# Substitutions in a nanobody against Cupin domain-containing protein 5

The target is Cupin domain-containing protein 5 from Pseudonocardia: MFQNNSVLVPTTLADAVIHLHGDGAAEAAARRGGTAPGRWTVAAVRARSDADLHSDVWERHADGDEVLCAMSGGFDVHVRAADGGRETVVALTAPGSAVVVPAATWHRVSVRDPGDLLAVTRRSGTTHEHVREPGRPR

The starting nanobody, numbered sequentially along its chain: QVQLVESGGGLVQPGGRLRLSCAASGFDLEDAIMQWYRQSPGTERELVAAIFIDDGSTDYGDSVKGRFTISRDNAKTTVYLEMNSLKPEDTATYYCSAFQDYRTYWGRGTQVTVSS

A model of the two together, with the target as the first chain:
Amino acid sequence: MFQNNSVLVPTTLADAVIHLHGDGAAEAAARRGGTAPGRWTVAAVRARSDADLHSDVWERHADGDEVLCAMSGGFDVHVRAADGGRETVVALTAPGSAVVVPAATWHRVSVRDPGDLLAVTRRSGTTHEHVREPGRPR
Amino acid sequence: QVQLVESGGGLVQPGGRLRLSCAASGFDLEDAIMQWYRQSPGTERELVAAIFIDDGSTDYGDSVKGRFTISRDNAKTTVYLEMNSLKPEDTATYYCSAFQDYRTYWGRGTQVTVSS
């Protein structure tokens, strides 16, 4: 849908993201990926199963905290200590349930009930690691 | 618009080899996980191989370990699957997939048929 300066036009997060900049500006953009510094990105995903979220991969965002919100369905946010030790799980089971994942915290998300997950993420400095028992297809 | 286009499929004899390619466009792959999946008629889609574009680390399904190799080009726009020692049970449609920002993208698939 066309944007113009005199009319607010909605954006669907299924097809686009919103970038939040340090100066307070926000803009809708195509989903192009990347790790540009100095911004957070608001994205949403329809997750039908663990595969849609790559639940078998740990993620770590070194440069900022991440907000994860269950808009519908339910999700388990798995968090582990930096040394690869103890894991804990935060369940997001009511609509609007959210958690802040601190910067540089290894985490992964699995699907409890299919639904929509919203993420606000600073992707600069993002790294990945396979779950310790890798290689099993879902 | 994000697009994944597979190529390199075909008919091959048991013990043969093929190289599949997946060209990605409309997308900065820098933090993507790129994957190959396959599906035979009457079965569920299964993970064959994955590569983390950021550091080049890889993962493989048990049935292809040691026979298949996933890799990427230096420009990070194309992902390959080298398939060696092919068996009839490798016959399937092979799909390229990209995961980034909690979204999965799929190609249309390329057919691989292994038969004598």
């Amino acid at each position: 849908m066309f944007q113009n300066n005199s009319v607010l036009v909605p954006t669907t997060l299924a097809d686009a993201v919103i970038h939040l900049h340090g100066d307070g500006a926000a803009e809708a953009a195509a989903r192009r990926g990347g790790t540009a510094p100095g911004r957070w990105t608001v994205a949403a995903v329809r997750a039908r199963s663990d595969a849609d979220l790559h639940s078998d991969v740990w993620e770590r965002h070194a440069d900022g905290d991440e907000v994860l919100c269950a808009m519908s369905g339910g999700f388990d946010v798995h968090v582990r200590a930096a040394d690869g030790g103890r894991e804990t799980v935060v369940a997001l089971t009511a609509p609007g349930s959210a958690v802040v994942v601190p910067a540089a915290t290894w985490h992964r998300v699995s699907v409890r009930d299919p639904g929509d997950l919203l993420a606000v993420t600073r992707r600069s400095g993002t790294t990945h690691e396979h779950v310790r028992e890798p290689g099993r297809p879902r | 618009q994000v697009q994944l286009v597979e190529s390199g499929g075909g008919l091959v004899q048991p013990g043969g080899r093929l190289r599949l390619s997946c060209a990605a466009s409309g997308f900065d792959l820098e933090d993507a996980i790129m994957q190959w999946y396959r599906q035979s008629p009457g079965t569920e889609r299964e993970l064959v191989a994955a590569i983390f574009i950021d550091d080049g680390s890889t993962d493989y399904g048990d049935s292809v370990k040691g026979r298949f190799t996933i890799s990427r080009d230096n420009a990070k726009t194309t992902v390959y699957l080298e398939m060696n020692s092919l068996k009839p049970e490798d016959t399937a449609t092979y799909y390229c997939s990209a995961f980034q920002d909690y979204r999965t993208y799929w190609g249309r698939g390329t057919q691989v048929t292994v038969s004598s």

Every structure and binding outcome described here is a computational prediction, not a measurement.

## Mutant 1

What happens when the nanobody receives p.Phe27Ile in CDR1, p.Asp54Glu in CDR2 and p.Tyr102Thr in CDR3?

Prediction: The mutant is predicted to bind more weakly. Neither it nor the starting design can be placed reliably on the target, so contacts cannot explain the decline. The starting design remains the current lead.

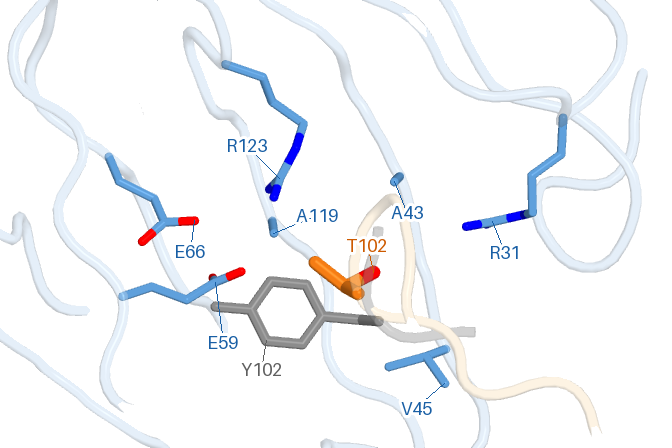
The p.Tyr102Thr site, with the old side chain in gray, the new one in orange and target residues including Glu59, Glu66 and Ala119 in blue. Dashes in these pictures mark polar contacts in a single prediction; only those that persist from model to model count as bonds in the text.

## Mutant 2

How does the current lead respond to p.Ala32Leu in CDR1 with p.Phe99Glu in CDR3?

Prediction: Predicted binding is reduced. One substitution adds bulk and the other trades an aromatic ring for an acid, but the binding mode is uncertain before and after, leaving the cause unknown. Neither is kept.

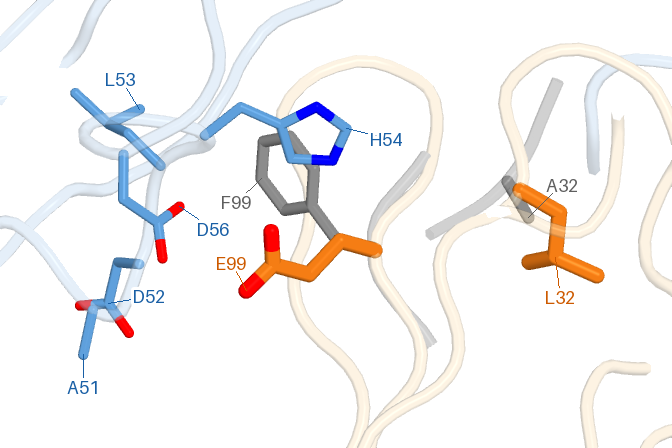
Substitutions p.Phe99Glu and p.Ala32Leu, with target Ala51 to His54 and Asp56.

## Mutant 3

What is the effect of p.Asp28Thr, p.Phe52Asp and p.Phe99Tyr, in CDR1, CDR2 and CDR3 respectively?

Prediction: Predicted binding is essentially unchanged. Unlike the current lead, this mutant has a defined placement. Its Thr28 grazes target Arg32 and Gly33, its Asp52 hydrogen-bonds to target His128, and its Tyr99 rests against target Leu53, His54 and Glu59. These contacts bring no clear advantage, and the substitutions are not retained.

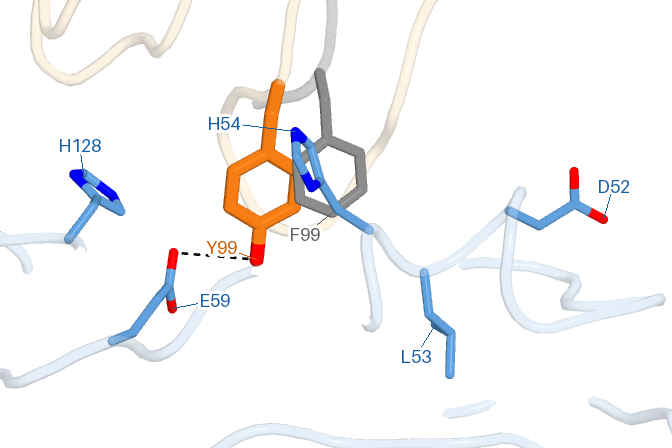
Substitution p.Phe99Tyr, with target residues including Leu53, His54 and Glu59.

## Mutant 4

What does p.Thr104Ser in CDR3 do?

Prediction: The substitution is predicted to be tolerated, with no clear gain. Serine keeps threonine's hydroxyl and drops its methyl group, but neither version docks convincingly. The starting design is still the current lead.

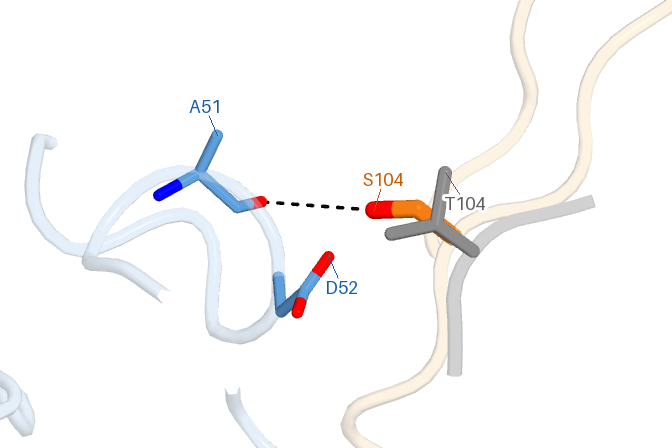
Substitution p.Thr104Ser, with target Ala51 and Asp52.

## Mutant 5

How do p.Asp101Glu and p.Arg103Asn, both in CDR3, affect binding?

Prediction: The mutant is predicted to bind about as well as the current lead. An acid is lengthened and a positive charge removed, with no dependable contacts to compare in either design. The pair is set aside.

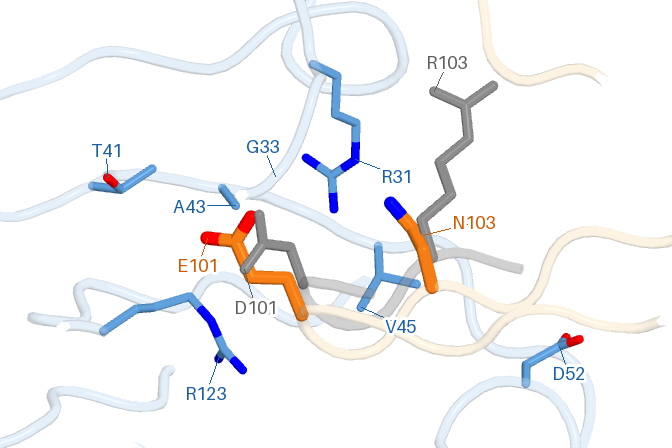
Substitutions p.Asp101Glu and p.Arg103Asn, with target residues including Arg31, Val45 and Arg123.

## Mutant 6

What follows from combining p.Gln35Thr in CDR1 with p.Tyr102Lys and p.Thr104Ser in CDR3?

Prediction: The mutant is predicted to bind far more tightly. An uncertain placement gives way to a defined interface. Binder Lys102 forms salt bridges with target Glu59 and Glu66, hydrogen-bonds to target His107 and lies against target Ala119. Its flexible, positive side chain complements the two acids as tyrosine cannot.

Binder Ser104 hydrogen-bonds to the target backbone from Ala51 to His54, largely a helical stretch, and to the His54 side chain. Binder Thr35 touches target His130 and hydrogen-bonds to it.

Serine alone was insufficient in mutant 4, so at least one of the other substitutions seems necessary, though their shares cannot be separated. All three are carried forward as the current lead.

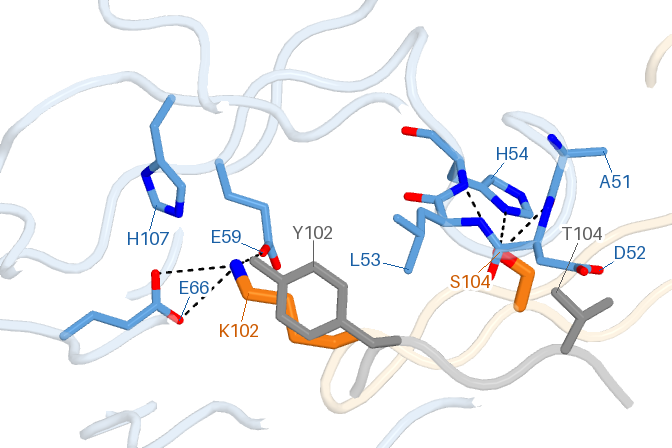
Substitutions p.Tyr102Lys and p.Thr104Ser, with target Ala51 to His54, Glu59, Glu66 and His107.

## Mutant 7

How does this lead fare with p.Ala50Thr in CDR2 plus p.Ala98Gln and p.Ser104Tyr in CDR3?

Prediction: The combination is predicted to be severely damaging. In the current lead, binder Ala50 and Ala98 only brush target His130 and His54, respectively, while binder Ser104 sits snugly against target Asp52 and His54. With all three enlarged, the nanobody no longer docks reliably. Crowding by tyrosine is a plausible cause, but the other substitutions may contribute. None is kept.

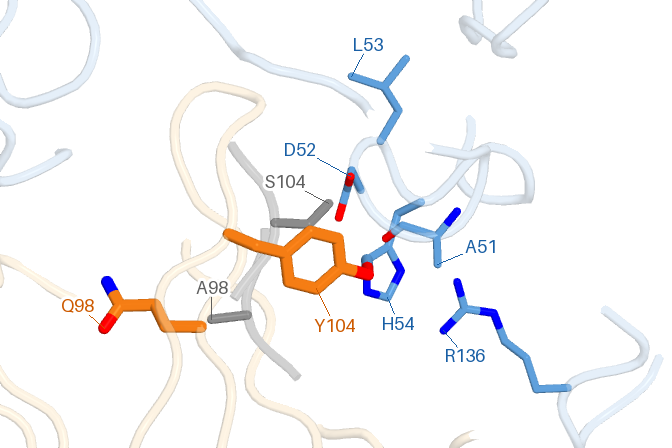
Substitutions p.Ser104Tyr and p.Ala98Gln, with target Ala51 to His54 and Arg136.

## Mutant 8

What does p.Asp101Glu do by itself in the current lead's CDR3?

Prediction: It is predicted to strengthen binding. Binder Asp101 forms a salt bridge with target Arg123. Glutamate pairs with target Arg31 instead and lies against target Gly33 and Arg123, while its backbone keeps a hydrogen bond to Arg31. The extra methylene probably helps it fit among these loop residues.

The same substitution brought no gain in mutant 5, which had a different parent and a second substitution, so context appears to matter. Glu101 joins the current lead.

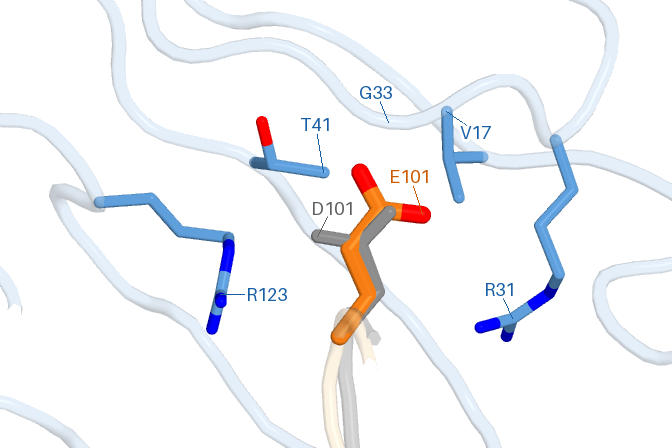
Substitution p.Asp101Glu, with target residues including Arg31, Gly33 and Arg123.

## Mutant 9

What comes of pairing p.Asp28Ser in CDR1 with p.Phe99Asp in CDR3?

Prediction: Predicted binding is greatly reduced. Binder Phe99 covers target Leu53, His54, Val57 and Glu59, whereas aspartate keeps only the His54 contact. Binder position 28 loses its backbone hydrogen bond to target Arg32. Hydrogen bonds from binder Ser97, Lys102 and Ser104 to target His54, His107 and Asp52, respectively, also disappear.

Replacing a ring with a short acid on this partly hydrophobic patch probably unsettles CDR3, although that substitution is not tested alone. The current lead stands.

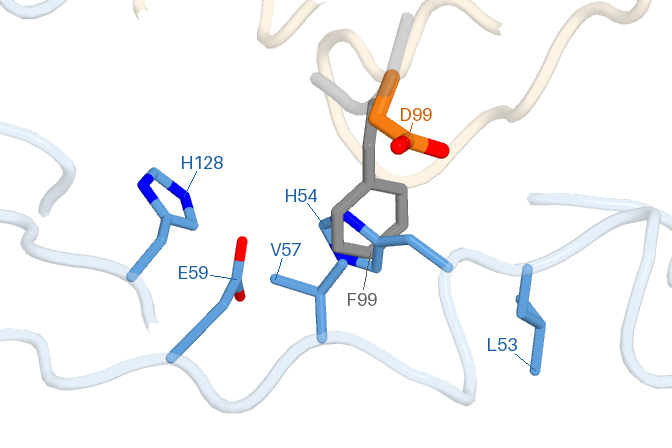
Substitution p.Phe99Asp, with target Leu53, His54, Val57, Glu59 and His128.

## Mutant 10

How does binding respond to p.Glu30Arg and p.Asp31Lys in CDR1 together with p.Ser104Ile in CDR3?

Prediction: The mutant is predicted to bind far more weakly. Binder Glu30 makes only glancing contact with target Thr35, but binder Asp31 nestles against target Gly33 to Thr35 and forms a salt bridge with target Arg123. The mutant has no trustworthy placement. Lysine could repel Arg123, and isoleucine lacks the hydroxyl of binder Ser104, so several causes are possible. All three substitutions are discarded.

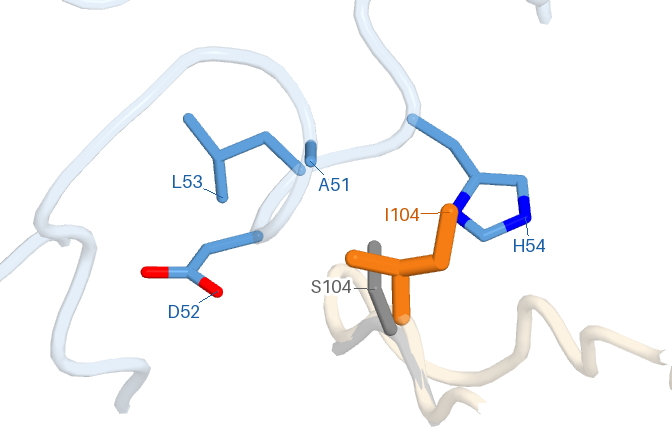
Substitution p.Ser104Ile, with the mutant superimposed on the current lead's pose beside target Ala51 to His54.

## Mutant 11

What is the consequence of p.Tyr105Arg in CDR3?

Prediction: This substitution is predicted to weaken binding. Binder Tyr105 only skims target Arg31 and His54. Arginine brings a positive charge close to Arg31, making repulsion the likely explanation. The current lead keeps its tyrosine.

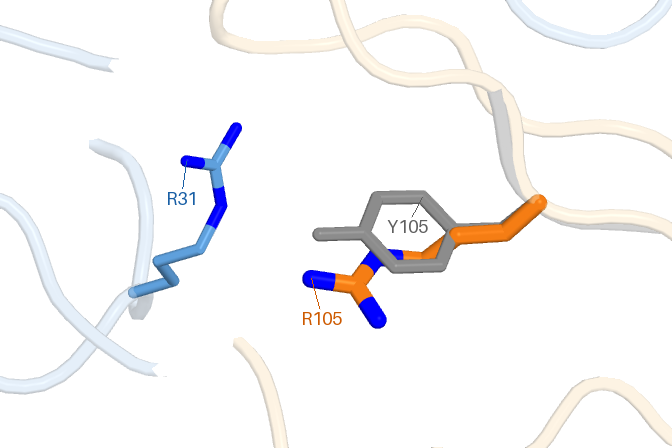
Substitution p.Tyr105Arg, with target Arg31.

## Mutant 12

What happens with p.Ile33Tyr in CDR1 and p.Arg103Lys in CDR3?

Prediction: Predicted binding is improved. Like isoleucine, binder Tyr33 lies against target His128 and His130, but it also reaches target Val57 and hydrogen-bonds to His130. Binder Thr35 loses its own hydrogen bond to that histidine.

Binder Lys103 preserves packing against target Arg31 and Val45 and gives up a hydrogen bond to the backbone of target Ala14. Although still positive, it avoids arginine's close approach to the charge of Arg31. Broader packing, eased repulsion or both may account for the gain. Both substitutions enter the current lead.

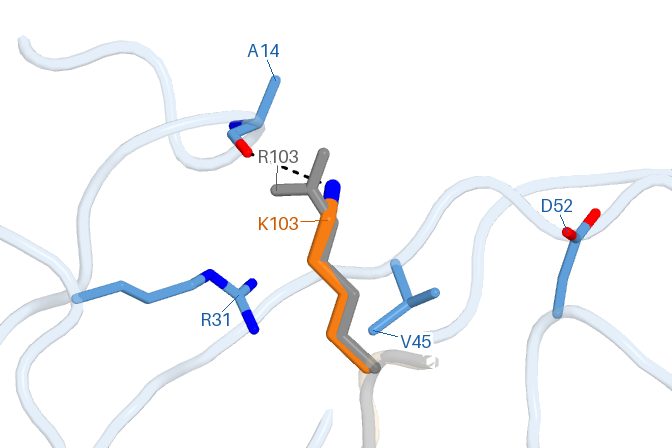
Substitution p.Arg103Lys, with target Ala14, Arg31, Val45 and Asp52.

## Mutant 13

What results from p.Glu30Thr in CDR1, p.Phe52Leu in CDR2 and p.Ser104Arg in CDR3?

Prediction: Together they are predicted to be damaging. Binder Thr30 gains contacts along target Arg32 to Gly34, and binder Leu52 meets target His128 as phenylalanine does. Binder Arg104 adds a salt bridge with target Asp56, but of serine's hydrogen bonds it keeps only the one to target Leu53.

Elsewhere, binder Glu101 reaches target Val17, while binder Asp31 and Ser97 each lose a hydrogen bond. The lost bonds may outweigh the new contacts. The current lead is retained.

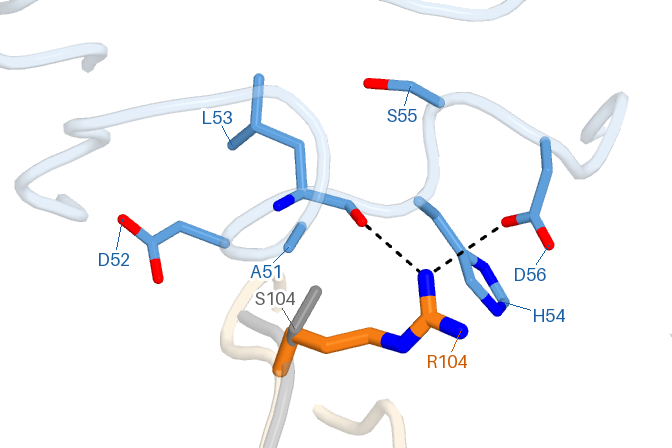
Substitution p.Ser104Arg, with target Ala51 to Asp56.

## Mutant 14

How does p.Phe52Gln in CDR2 compare with the current lead?

Prediction: Predicted binding is about the same. Ring packing against target His128 gives way to a hydrogen bond. Binder Asp28 gains a backbone hydrogen bond to target Arg32, and binder Phe99 reaches His128, while binder Asp31 loses its backbone bond to target Arg123. The exchanges appear to balance, and glutamine is not adopted.

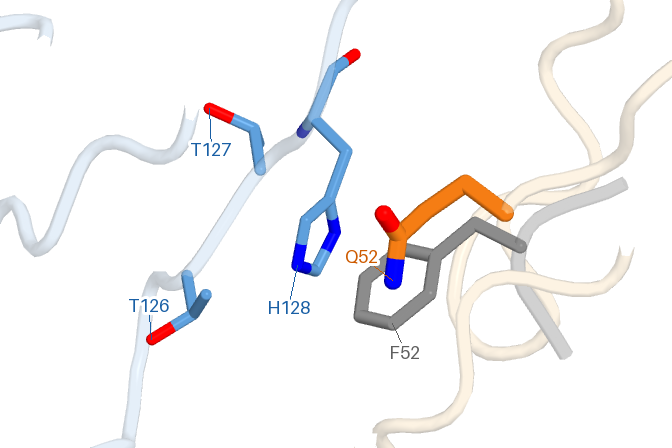
Substitution p.Phe52Gln, with target Thr126, Thr127 and His128.

## Mutant 15

What does p.Phe52Asp do at the same position?

Prediction: It is predicted to be tolerated, without clear benefit. Aspartate replaces the ring's packing with hydrogen bonds to the side chain and backbone of target His128, which binder Phe99 now also touches. Histidine can both pack and hydrogen-bond, which may explain why such different partners serve similarly. The current lead keeps Phe52.

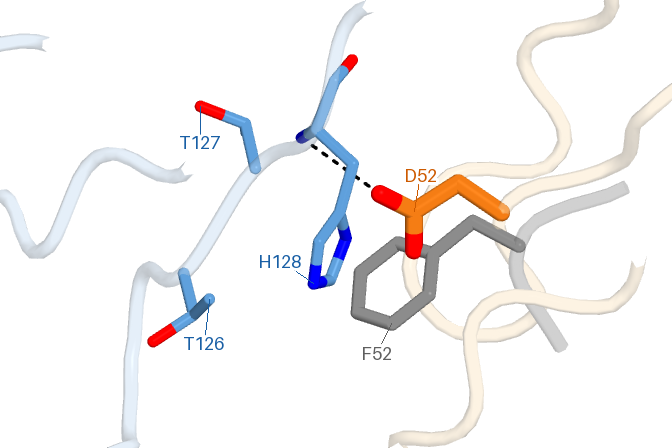
Substitution p.Phe52Asp, with target Thr126, Thr127 and His128.

## What this target wants from a binder

The best design overall is mutant 12, which carries p.Ile33Tyr, p.Gln35Thr, p.Asp101Glu, p.Tyr102Lys, p.Arg103Lys and p.Thr104Ser. Its interface is modelled with confidence, and it is predicted to bind far more tightly than the starting nanobody.

Its sequence is: QVQLVESGGGLVQPGGRLRLSCAASGFDLEDAYMTWYRQSPGTERELVAAIFIDDGSTDYGDSVKGRFTISRDNAKTTVYLEMNSLKPEDTATYYCSAFQEKKSYWGRGTQVTVSS

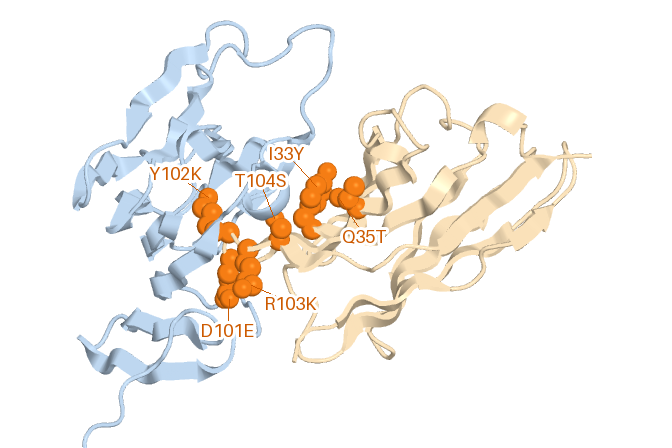
The whole final complex, with the target in pale blue, the binder in pale orange and side chains that differ from the start as orange spheres.

The predictions favor an interface centered on CDR3, with lysine at 102 for target Glu59 and Glu66, a small hydroxyl side chain at 104 for the target backbone from Ala51 to His54, and an aromatic ring at 99 over target Leu53, His54 and Val57. These preferences are inferred from contacts and combined substitutions. The advantage of glutamate over aspartate at 101, beside target Arg31 and Arg123, is seen in isolation.

Around this core, the favored design sets binder Asp31 against target Arg123, binder Tyr33 and Thr35 against target His130, and binder Lys103 against target Arg31 and Val45. Framework Tyr37 and Trp106 add hydrogen bonds but are untested. Binder position 52 is permissive, accepting phenylalanine, glutamine or aspartate.

The predictions disfavor arginine at 105, close to target Arg31. With less certainty, because other substitutions accompany them, they also argue against bulky residues at 104, an acid at 99 and positive charges at binder positions 30 and 31.